# A nanobody against UPF0235 protein H6Q46_301

An arginine, long and positively charged, stands in a loop beside a largely nonpolar patch of helix and strand on the bacterial UPF0235 protein H6Q46_301. This is the site for our binder, a 126-residue nanobody. All structures and binding effects here are computed, not measured, and may be mistaken.

Target sequence: MNQKKNLQANLEAPKTITLEIRAHESGVTFPVIVQPRSKKNGVVGFSEGALKVKVTAPPVEGAANEALIELLSQTLRIRKSNIEILKMKTSRRKLIHCKGISVNEMKSFIKIIEP

Starting nanobody: QVQLVESGGGLVQPGGSLRLSCAASGSNIKILRAGWYRQAPGKQRELVAHITIFDFIKYADSVKGRFTISRDNAKNTVYLQMNSLKPEDTAVYYCNEFYIPEGSGPFRVSDIYESWGQGTQVTVSS

Predicted complex (target, then binder):
């Protein structure tokens, strides 16, 4: 018999920071490192508190940014209009803002899909 | 609701091998994490291995190098290849999965479901 679980009650405080998630307005921010011109779109890991992703798009910044937003929209089930790039520290390192997801919801998701 | 069907357990001599399978019934789900846990008599259930939707893998220290977790998305099946089995590996092995329905709206913790299999006995007799 499958039962819905209260994941918040089952989650302990993390011992290490896999992803630096911060509350921002009606959502969250977190850093992302983008690897362009890859064979597949996808999440590939975590590095220095950032979500590491690869995209097939060429390293033309507009194309890579669009691919990143699409990947995050599909992964988090958030409309693309609710995802924005707040800061571009480098061509590959971005600060992402996602509306409509709480810090706890994002932490729960990351806890499930992290190594 | 997803049902998990485990198979592949049994009795094996030390040094032997077994392959456990966990088939998930159901369509239109996205499996976020699948894993194997085990429980020996008088002990707490412990993680053996898990694999996430992005192929991130974790093993318990006691099985690393001997066990391999893998999955076949076309069959919605997760495998645990257990080599070099020891008497200490004797336990009931449980499949566990976290998943969400496909086509759900914005991500919500309440949309994440967890299922457990009924367990399959692995016995390594010395």
């Amino acid at each position: 018999m499958n039962q819905k679980k209260n994941l918040q009650a089952n989650l302990e405080a993390p011992k290490t920071i896999t992803l630096e998630i911060r509350a921002h307005e009606s959502g969250v921010t977190f850093p992302v490192i983008v690897q362009p011109r890859s064979k597949k779109n996808g999440v590939v890991g975590f590095s220095e508190g950032a979500l590491k992703v690869k995209v097939t798009a060429p390293p033309v910044e507009g194309a890579a940014n669009e691919a990143l937003i699409e990947l995050l929209s599909q992964t988090l089930r958030i409309r693309k209009s609710n995802i924005e790039i707040l800061k571009m520290k480098t061509s590959r390192r971005k600060l992402i803002h996602c509306k409509g997801i709480s810090v706890n919801e994002m932490k729960s998701f990351i806890k499930i899909i992290e190594p | 609701q997803v049902q998990l069907v485990e198979s592949g357990g049994g009795l094996v001599q030390p040094g032997g091998s077994l392959r456990l399978s966990c088939a998930a019934s159901g369509s239109n789900i996205k499996i976020l994490r699948a894993g194997w846990y085990r429980q020996a008599p008088g002990k707490q259930r412990e993680l053996v291995a898990h694999i996430t939707i992005f192929d991130f893998i974790k093993y318990a220290d006691s099985v690393k190098g001997r066990f391999t977790i893998s999955r076949d998305n076309a069959k919605n099946t997760v495998y645990l290849q257990m080599n070099s089995l020891k008497p200490e590996d004797t336990a009931v092995y449980y499949c566990n999965e976290f998943y969400i329905p496909e086509g759900s709206g914005p991500f919500r913790v309440s949309d994440i479901y967890e299922s457990w299999g009924q367990g399959t006995q692995v016995t390594v007799s010395s």

Numbering runs sequentially along each chain, with no antibody scheme. Each round changes the nanobody and is compared with the baseline, the best design so far.

## CDR2 and CDR3 across the site

Round 1. Are p.Phe54Tyr and p.Tyr99Leu expected to increase the binder's affinity for the target?

Prediction: No; little difference is expected.

In CDR2, Tyr54 keeps the ring's packing against target Val43 and Ile113 but loses Thr75. In CDR3, Leu99 cannot make tyrosine's hydrogen bond to target Asn2, which suggests that bond is dispensable. The starting design remains the baseline.

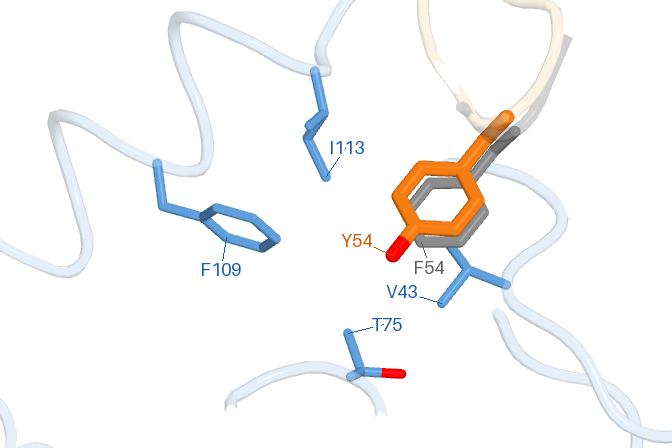
The p.Phe54Tyr change near target Val43, Thr75 and Ile113, with the old side chain gray, the new one orange and target residues blue. The close-ups each come from a single predicted structure, whose polar contacts are dashed; a bond that most other predictions lack is treated as absent in the text.

Round 2. How do p.Ser104Thr and p.Tyr113His alter the interaction?

Prediction: It is enhanced.

Both lie in CDR3. Thr104, like serine, only grazes target Arg77, while His113 gives up tyrosine's packing on target Lys4. These contacts do not explain the gain. Both changes enter the baseline.

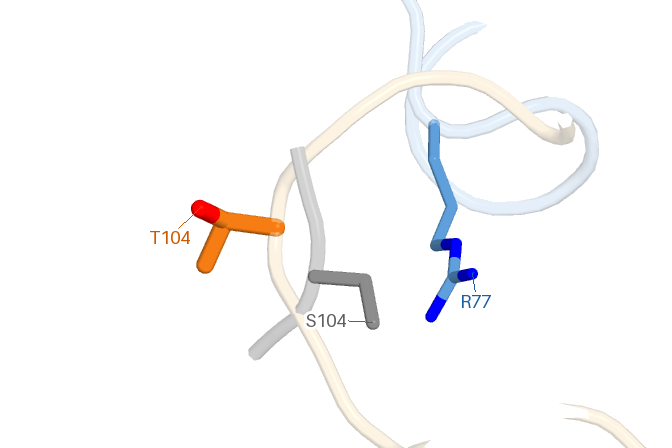
The p.Ser104Thr change beside target Arg77.

Round 3. Good or bad for binding: p.Phe56Leu with p.Arg108Gly?

Prediction: Bad.

In CDR2, Phe56 lies across target strand residues Val44, Gly45 and Phe46 and meets Ile113; leucine reaches only Gly45 and Pro115. In CDR3, glycine loses Arg108's salt bridge to target Glu105 and its hydrogen bond to the Gly100 backbone. Either loss could be responsible, and neither change is kept.

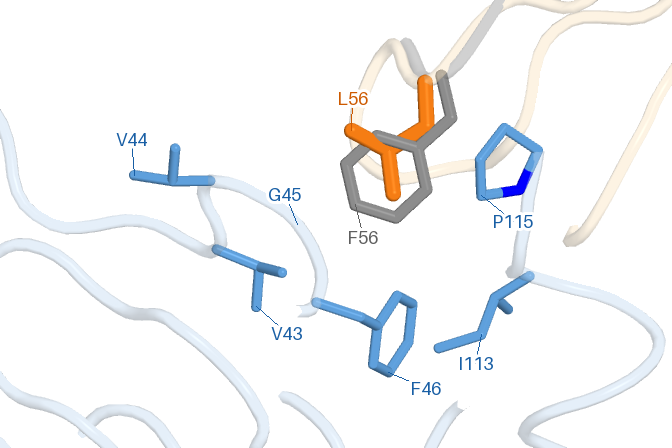
The p.Phe56Leu change among target Val44, Gly45, Phe46, Ile113 and Pro115.

Round 4. Should p.Phe98Arg and p.Pro106Thr raise affinity?

Prediction: No; it stays about the same.

Arg98 in CDR3 packs on target Ile112 as phenylalanine does, presumably through its nonpolar stem. Thr106 rests on target Gly100, which proline only brushes. The baseline stands.

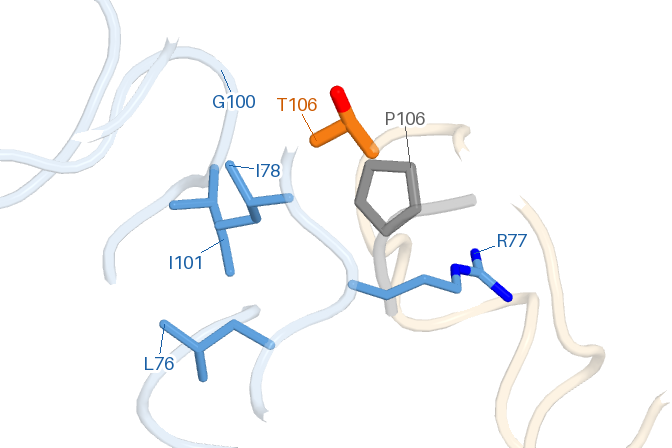
The p.Pro106Thr change near target Leu76, Arg77, Ile78 and Gly100.

Round 5. What do p.Gly103Asp and p.Val109Lys do to the interaction?

Prediction: They leave it essentially unaltered.

Asp103 could in principle pair with target Arg77 but, like glycine, hardly meets it. Val109 packs on target Glu105; lysine instead makes a backbone hydrogen bond to it and leans on Ser108, forming no salt bridge. Neither CDR3 change is kept.

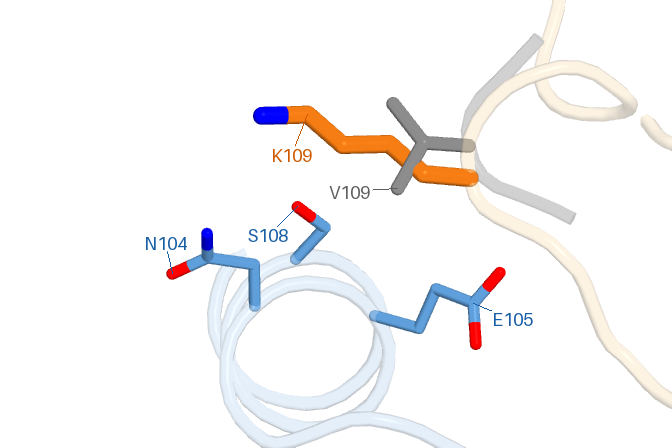
The p.Val109Lys change beside target Asn104, Glu105 and Ser108.

## CDR1 and the target's C-terminal helix

Round 6. Do p.Leu32Asp and p.Arg108Pro help or harm binding?

Prediction: They harm it greatly.

The variant cannot be placed reliably on the target, so its contacts are unknown. In the baseline, CDR1's Leu32 packs on target Ile112, an unwelcoming neighbour for a charge. Proline also lacks the group with which Arg108 binds target Glu105 and Gly100. Both changes are discarded.

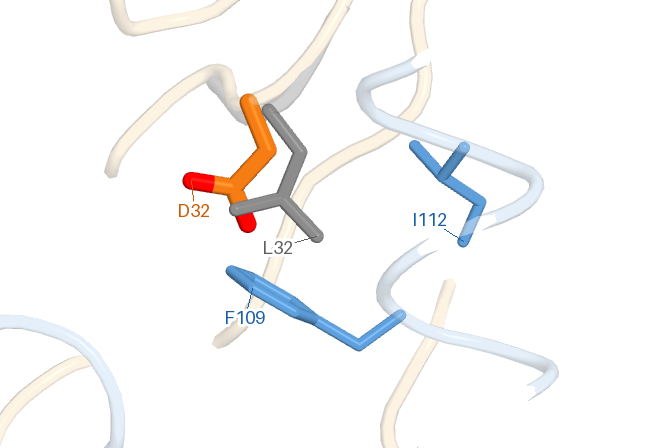
The p.Leu32Asp change near target Phe109 and Ile112, with the variant laid onto the earlier design's pose.

Round 7. Is higher affinity expected from p.Leu32Gly and p.Phe54Tyr?

Prediction: No; a large decrease is expected.

Again no dependable binding arrangement emerges. Glycine removes the side chain that meets target Ile112, and tyrosine adds a hydroxyl to a ring in mostly nonpolar surroundings. Tyr54 appears tolerated in round 1, so suspicion falls on Gly32, though it is never tested alone. The baseline holds.

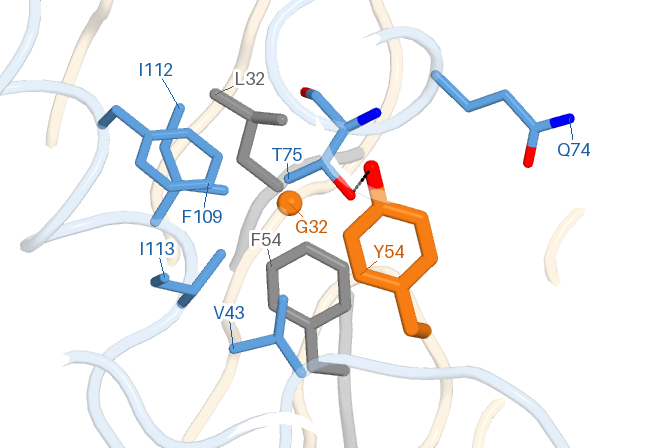
The p.Leu32Gly and p.Phe54Tyr changes near target Val43, Thr75, Phe109, Ile112 and Ile113.

Round 8. How is the interaction affected by p.Leu32Tyr and p.Val109Phe?

Prediction: It is diminished.

Tyr32 leaves target Ile112 to pack on Phe109 and hydrogen-bond to the Thr75 backbone. The binder's new Phe109 rests on target Ser108, whereas valine meets Glu105. The larger rings may fit less well despite their new contacts, and neither is retained.

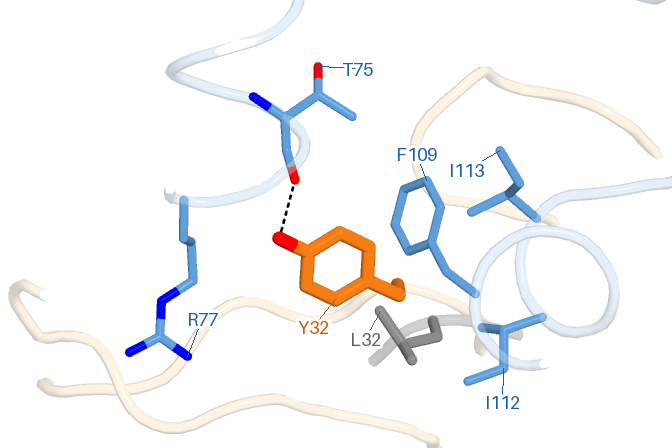
The p.Leu32Tyr change near target Thr75, Phe109 and Ile112.

Round 9. Good or bad for binding: p.Leu32Phe with p.Ile53Arg?

Prediction: Very bad.

Phe32 keeps target Ile112 and adds Phe109 and Ile113. In CDR2, however, Ile53 packs on target Ile113, and arginine finds no lasting partner. A charge probably suits this nonpolar patch poorly, although crowding by Phe32 could contribute. The pair is dropped.

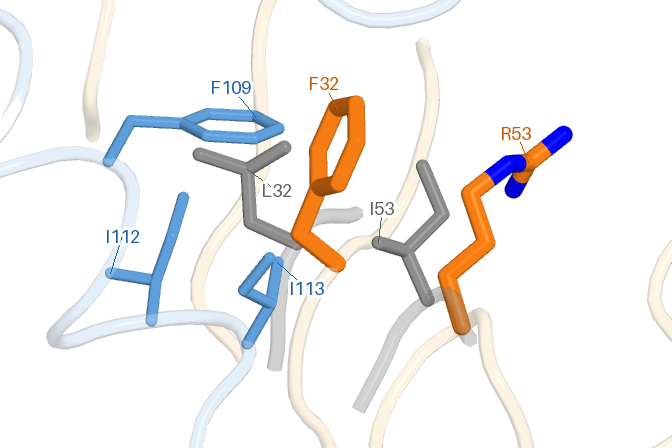
The p.Leu32Phe and p.Ile53Arg changes facing target Phe109, Ile112 and Ile113.

## From the helix to the flanking strand and loops

Round 10. Are p.Thr52Ala and p.Phe98Ile expected to strengthen binding?

Prediction: Yes, an increase is expected.

Ala52 in CDR2 loses threonine's hydrogen bond to the backbone of target Ile113 but still packs on that residue. Ile98 maintains contact with target Ile112, and binder Ile53 now reaches target Phe109. Smaller side chains may let the surfaces settle together, but neither change can be credited separately. Both join the baseline.

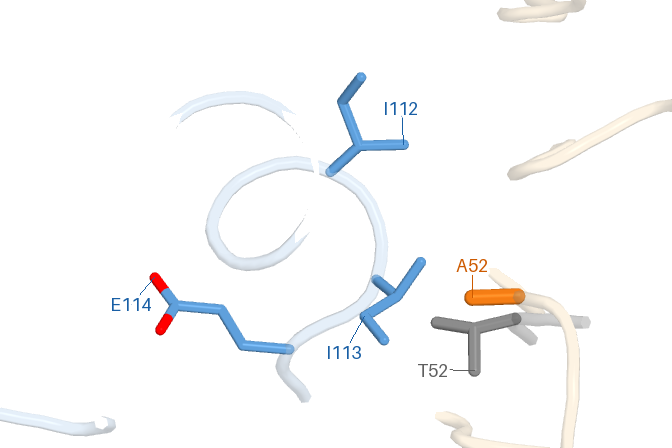
The p.Thr52Ala change beside target Ile112, Ile113 and Glu114.

Round 11. How do p.Ile57Thr and p.Val109Pro alter the interaction?

Prediction: It is greatly diminished.

Position 57 in CDR2 only skims target Pro115 with either side chain. Pro109 keeps valine's contact with target Glu105 but loses Asn104, and neighbouring Arg108 loses its hydrogen bond to target Gly100. Proline's constrained backbone may distort this stretch of CDR3. The baseline is unchanged.

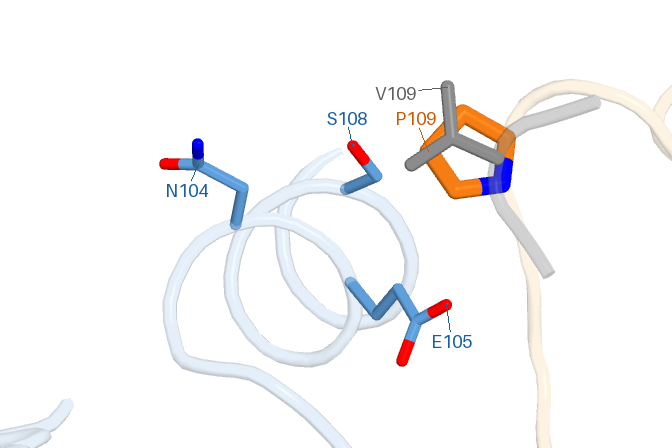
The p.Val109Pro change near target Asn104, Glu105 and Ser108.

Round 12. Good or bad for binding: p.Phe56His with p.Gly103Asn?

Prediction: Bad.

His56 hydrogen-bonds to the backbones of target Val43 and Ile113 but gives up packing on Val44, Gly45 and Phe46. Asn103 remains at the fringe of target Arg77. The new bonds seem a poor trade for a nonpolar ring covering the strand, and neither change is kept.

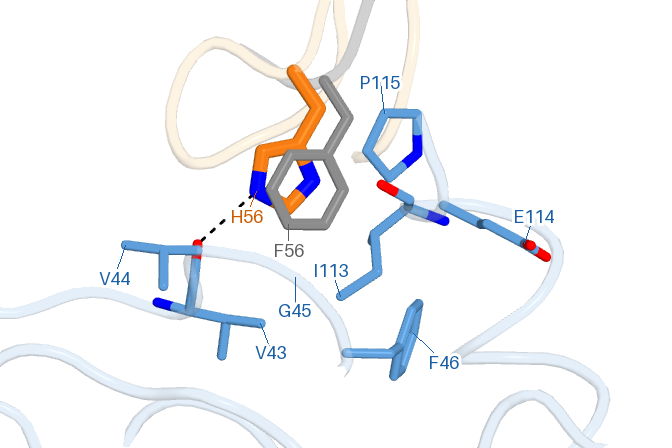
The p.Phe56His change among target Val43, Val44, Gly45, Phe46, Ile113 and Pro115.

Round 13. Should p.Ile53Phe and p.Gly105Ala increase affinity?

Prediction: No; a decrease is expected.

Phe53 retains target Phe109 and Ile113 and adds Thr75. In CDR3, Ala105 loses the backbone hydrogen bond that glycine makes to target Arg77, perhaps because this bond needs a shape that glycine adopts more easily. The baseline stays.

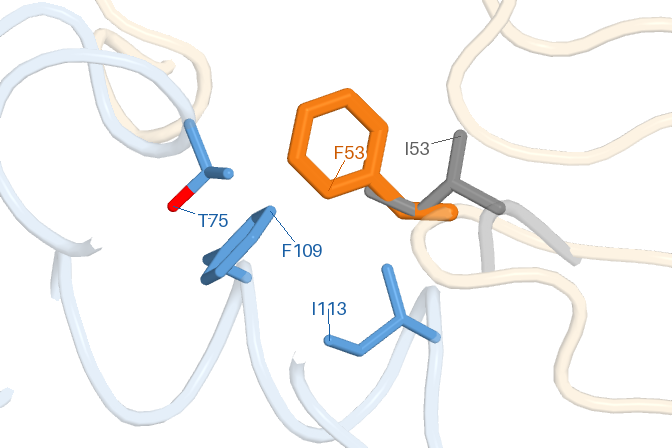
The p.Ile53Phe change near target Thr75, Phe109 and Ile113.

Round 14. What happens to the interaction with p.Phe54Ile and p.Gly105Ala?

Prediction: It is sharply diminished.

Ala105 packs on target Arg77 but again lacks the hydrogen bond. Ile54 keeps target Val43 and Ile113 while losing Thr75, and binder Ile53 slips off target Ile113. The steeper fall than in round 13 hints that position 54 prefers a ring. Both changes are set aside.

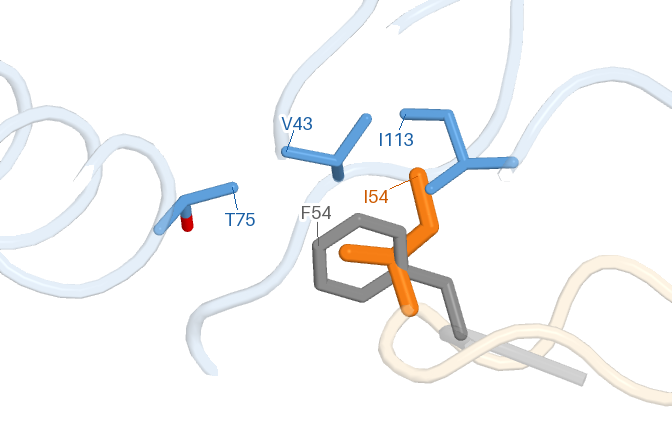
The p.Phe54Ile change beside target Val43, Thr75 and Ile113.

Round 15. Do p.Arg33Leu and p.Phe56Lys help or harm binding?

Prediction: They harm it severely.

In CDR1, Arg33 packs on target Ile112, whereas leucine meets Pro115. Lys56 forms a salt bridge with target Glu114 but abandons the strand and Ile113. As with leucine and histidine at position 56, reduced cover of the strand is a plausible cause. Neither change is carried forward.

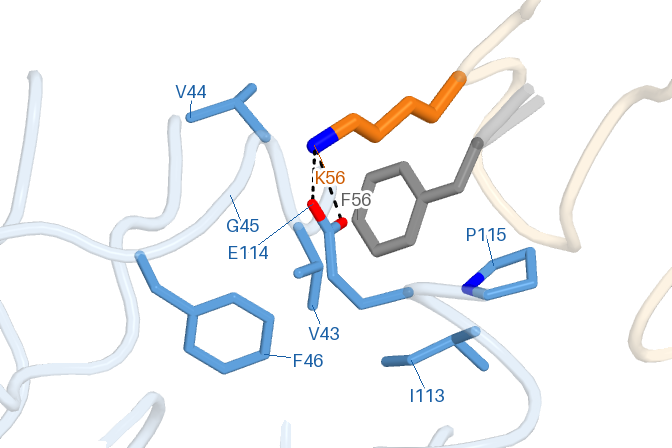
The p.Phe56Lys change near target Val44, Gly45, Phe46, Ile113 and Glu114.

Round 16. Are p.Pro101Gly and p.Arg108Ser expected to raise affinity?

Prediction: No; a large decrease is expected.

Gly101 preserves the backbone hydrogen bond to target Arg77, though it may loosen CDR3. Ser108, short and uncharged, scarcely reaches target Glu105 and loses both the salt bridge and the bond to Gly100. The baseline is retained.

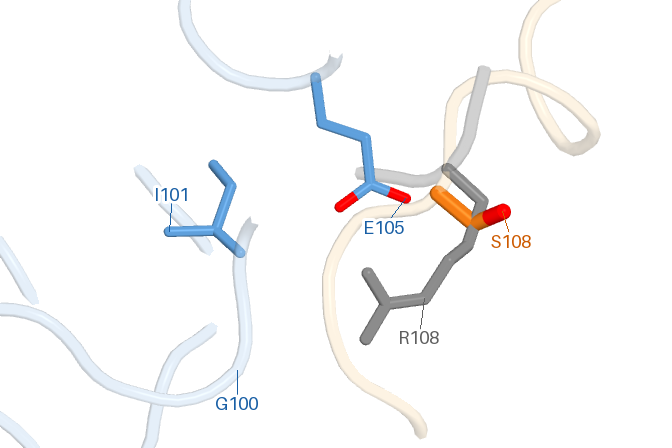
The p.Arg108Ser change near target Gly100, Ile101 and Glu105.

## The whole interface

The best design comes from round 10 and carries p.Thr52Ala, p.Phe98Ile, p.Ser104Thr and p.Tyr113His. It is predicted to bind far better than the starting nanobody, with moderate confidence in the modelled interface.

Final nanobody: QVQLVESGGGLVQPGGSLRLSCAASGSNIKILRAGWYRQAPGKQRELVAHIAIFDFIKYADSVKGRFTISRDNAKNTVYLQMNSLKPEDTAVYYCNEIYIPEGTGPFRVSDIHESWGQGTQVTVSS

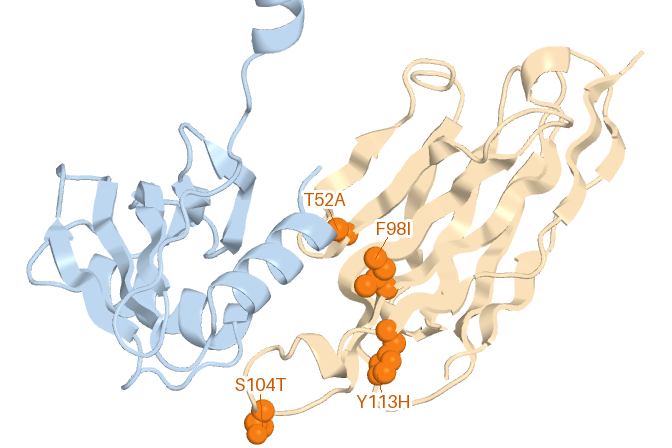
The final complex, with the target pale blue, the binder pale orange and side chains that differ from the start as orange spheres.

What does this target want from a binder? Because changes come in pairs, each preference is an inference. The predictions favor nonpolar cover for target Phe109, Ile112 and Ile113, supplied by binder Leu32, Ala52, Ile53 and Ile98. They also favor aromatic rings in CDR2, with Phe54 against target Val43 and Phe56 across the strand from Val44 to Phe46.

On the polar side, they favor binder Arg108, long and charged enough to engage target Glu105 and the Gly100 backbone. Target Arg77 is held by backbone hydrogen bonds from binder Pro101 and Gly105.

The predictions argue against charge at binder positions 32, 53 and 56, glycine or a bulky ring at 32, alanine at 105, proline at 109 and shortening Arg108. Above all, they favor keeping nonpolar packing over trading it for a new hydrogen bond or salt bridge.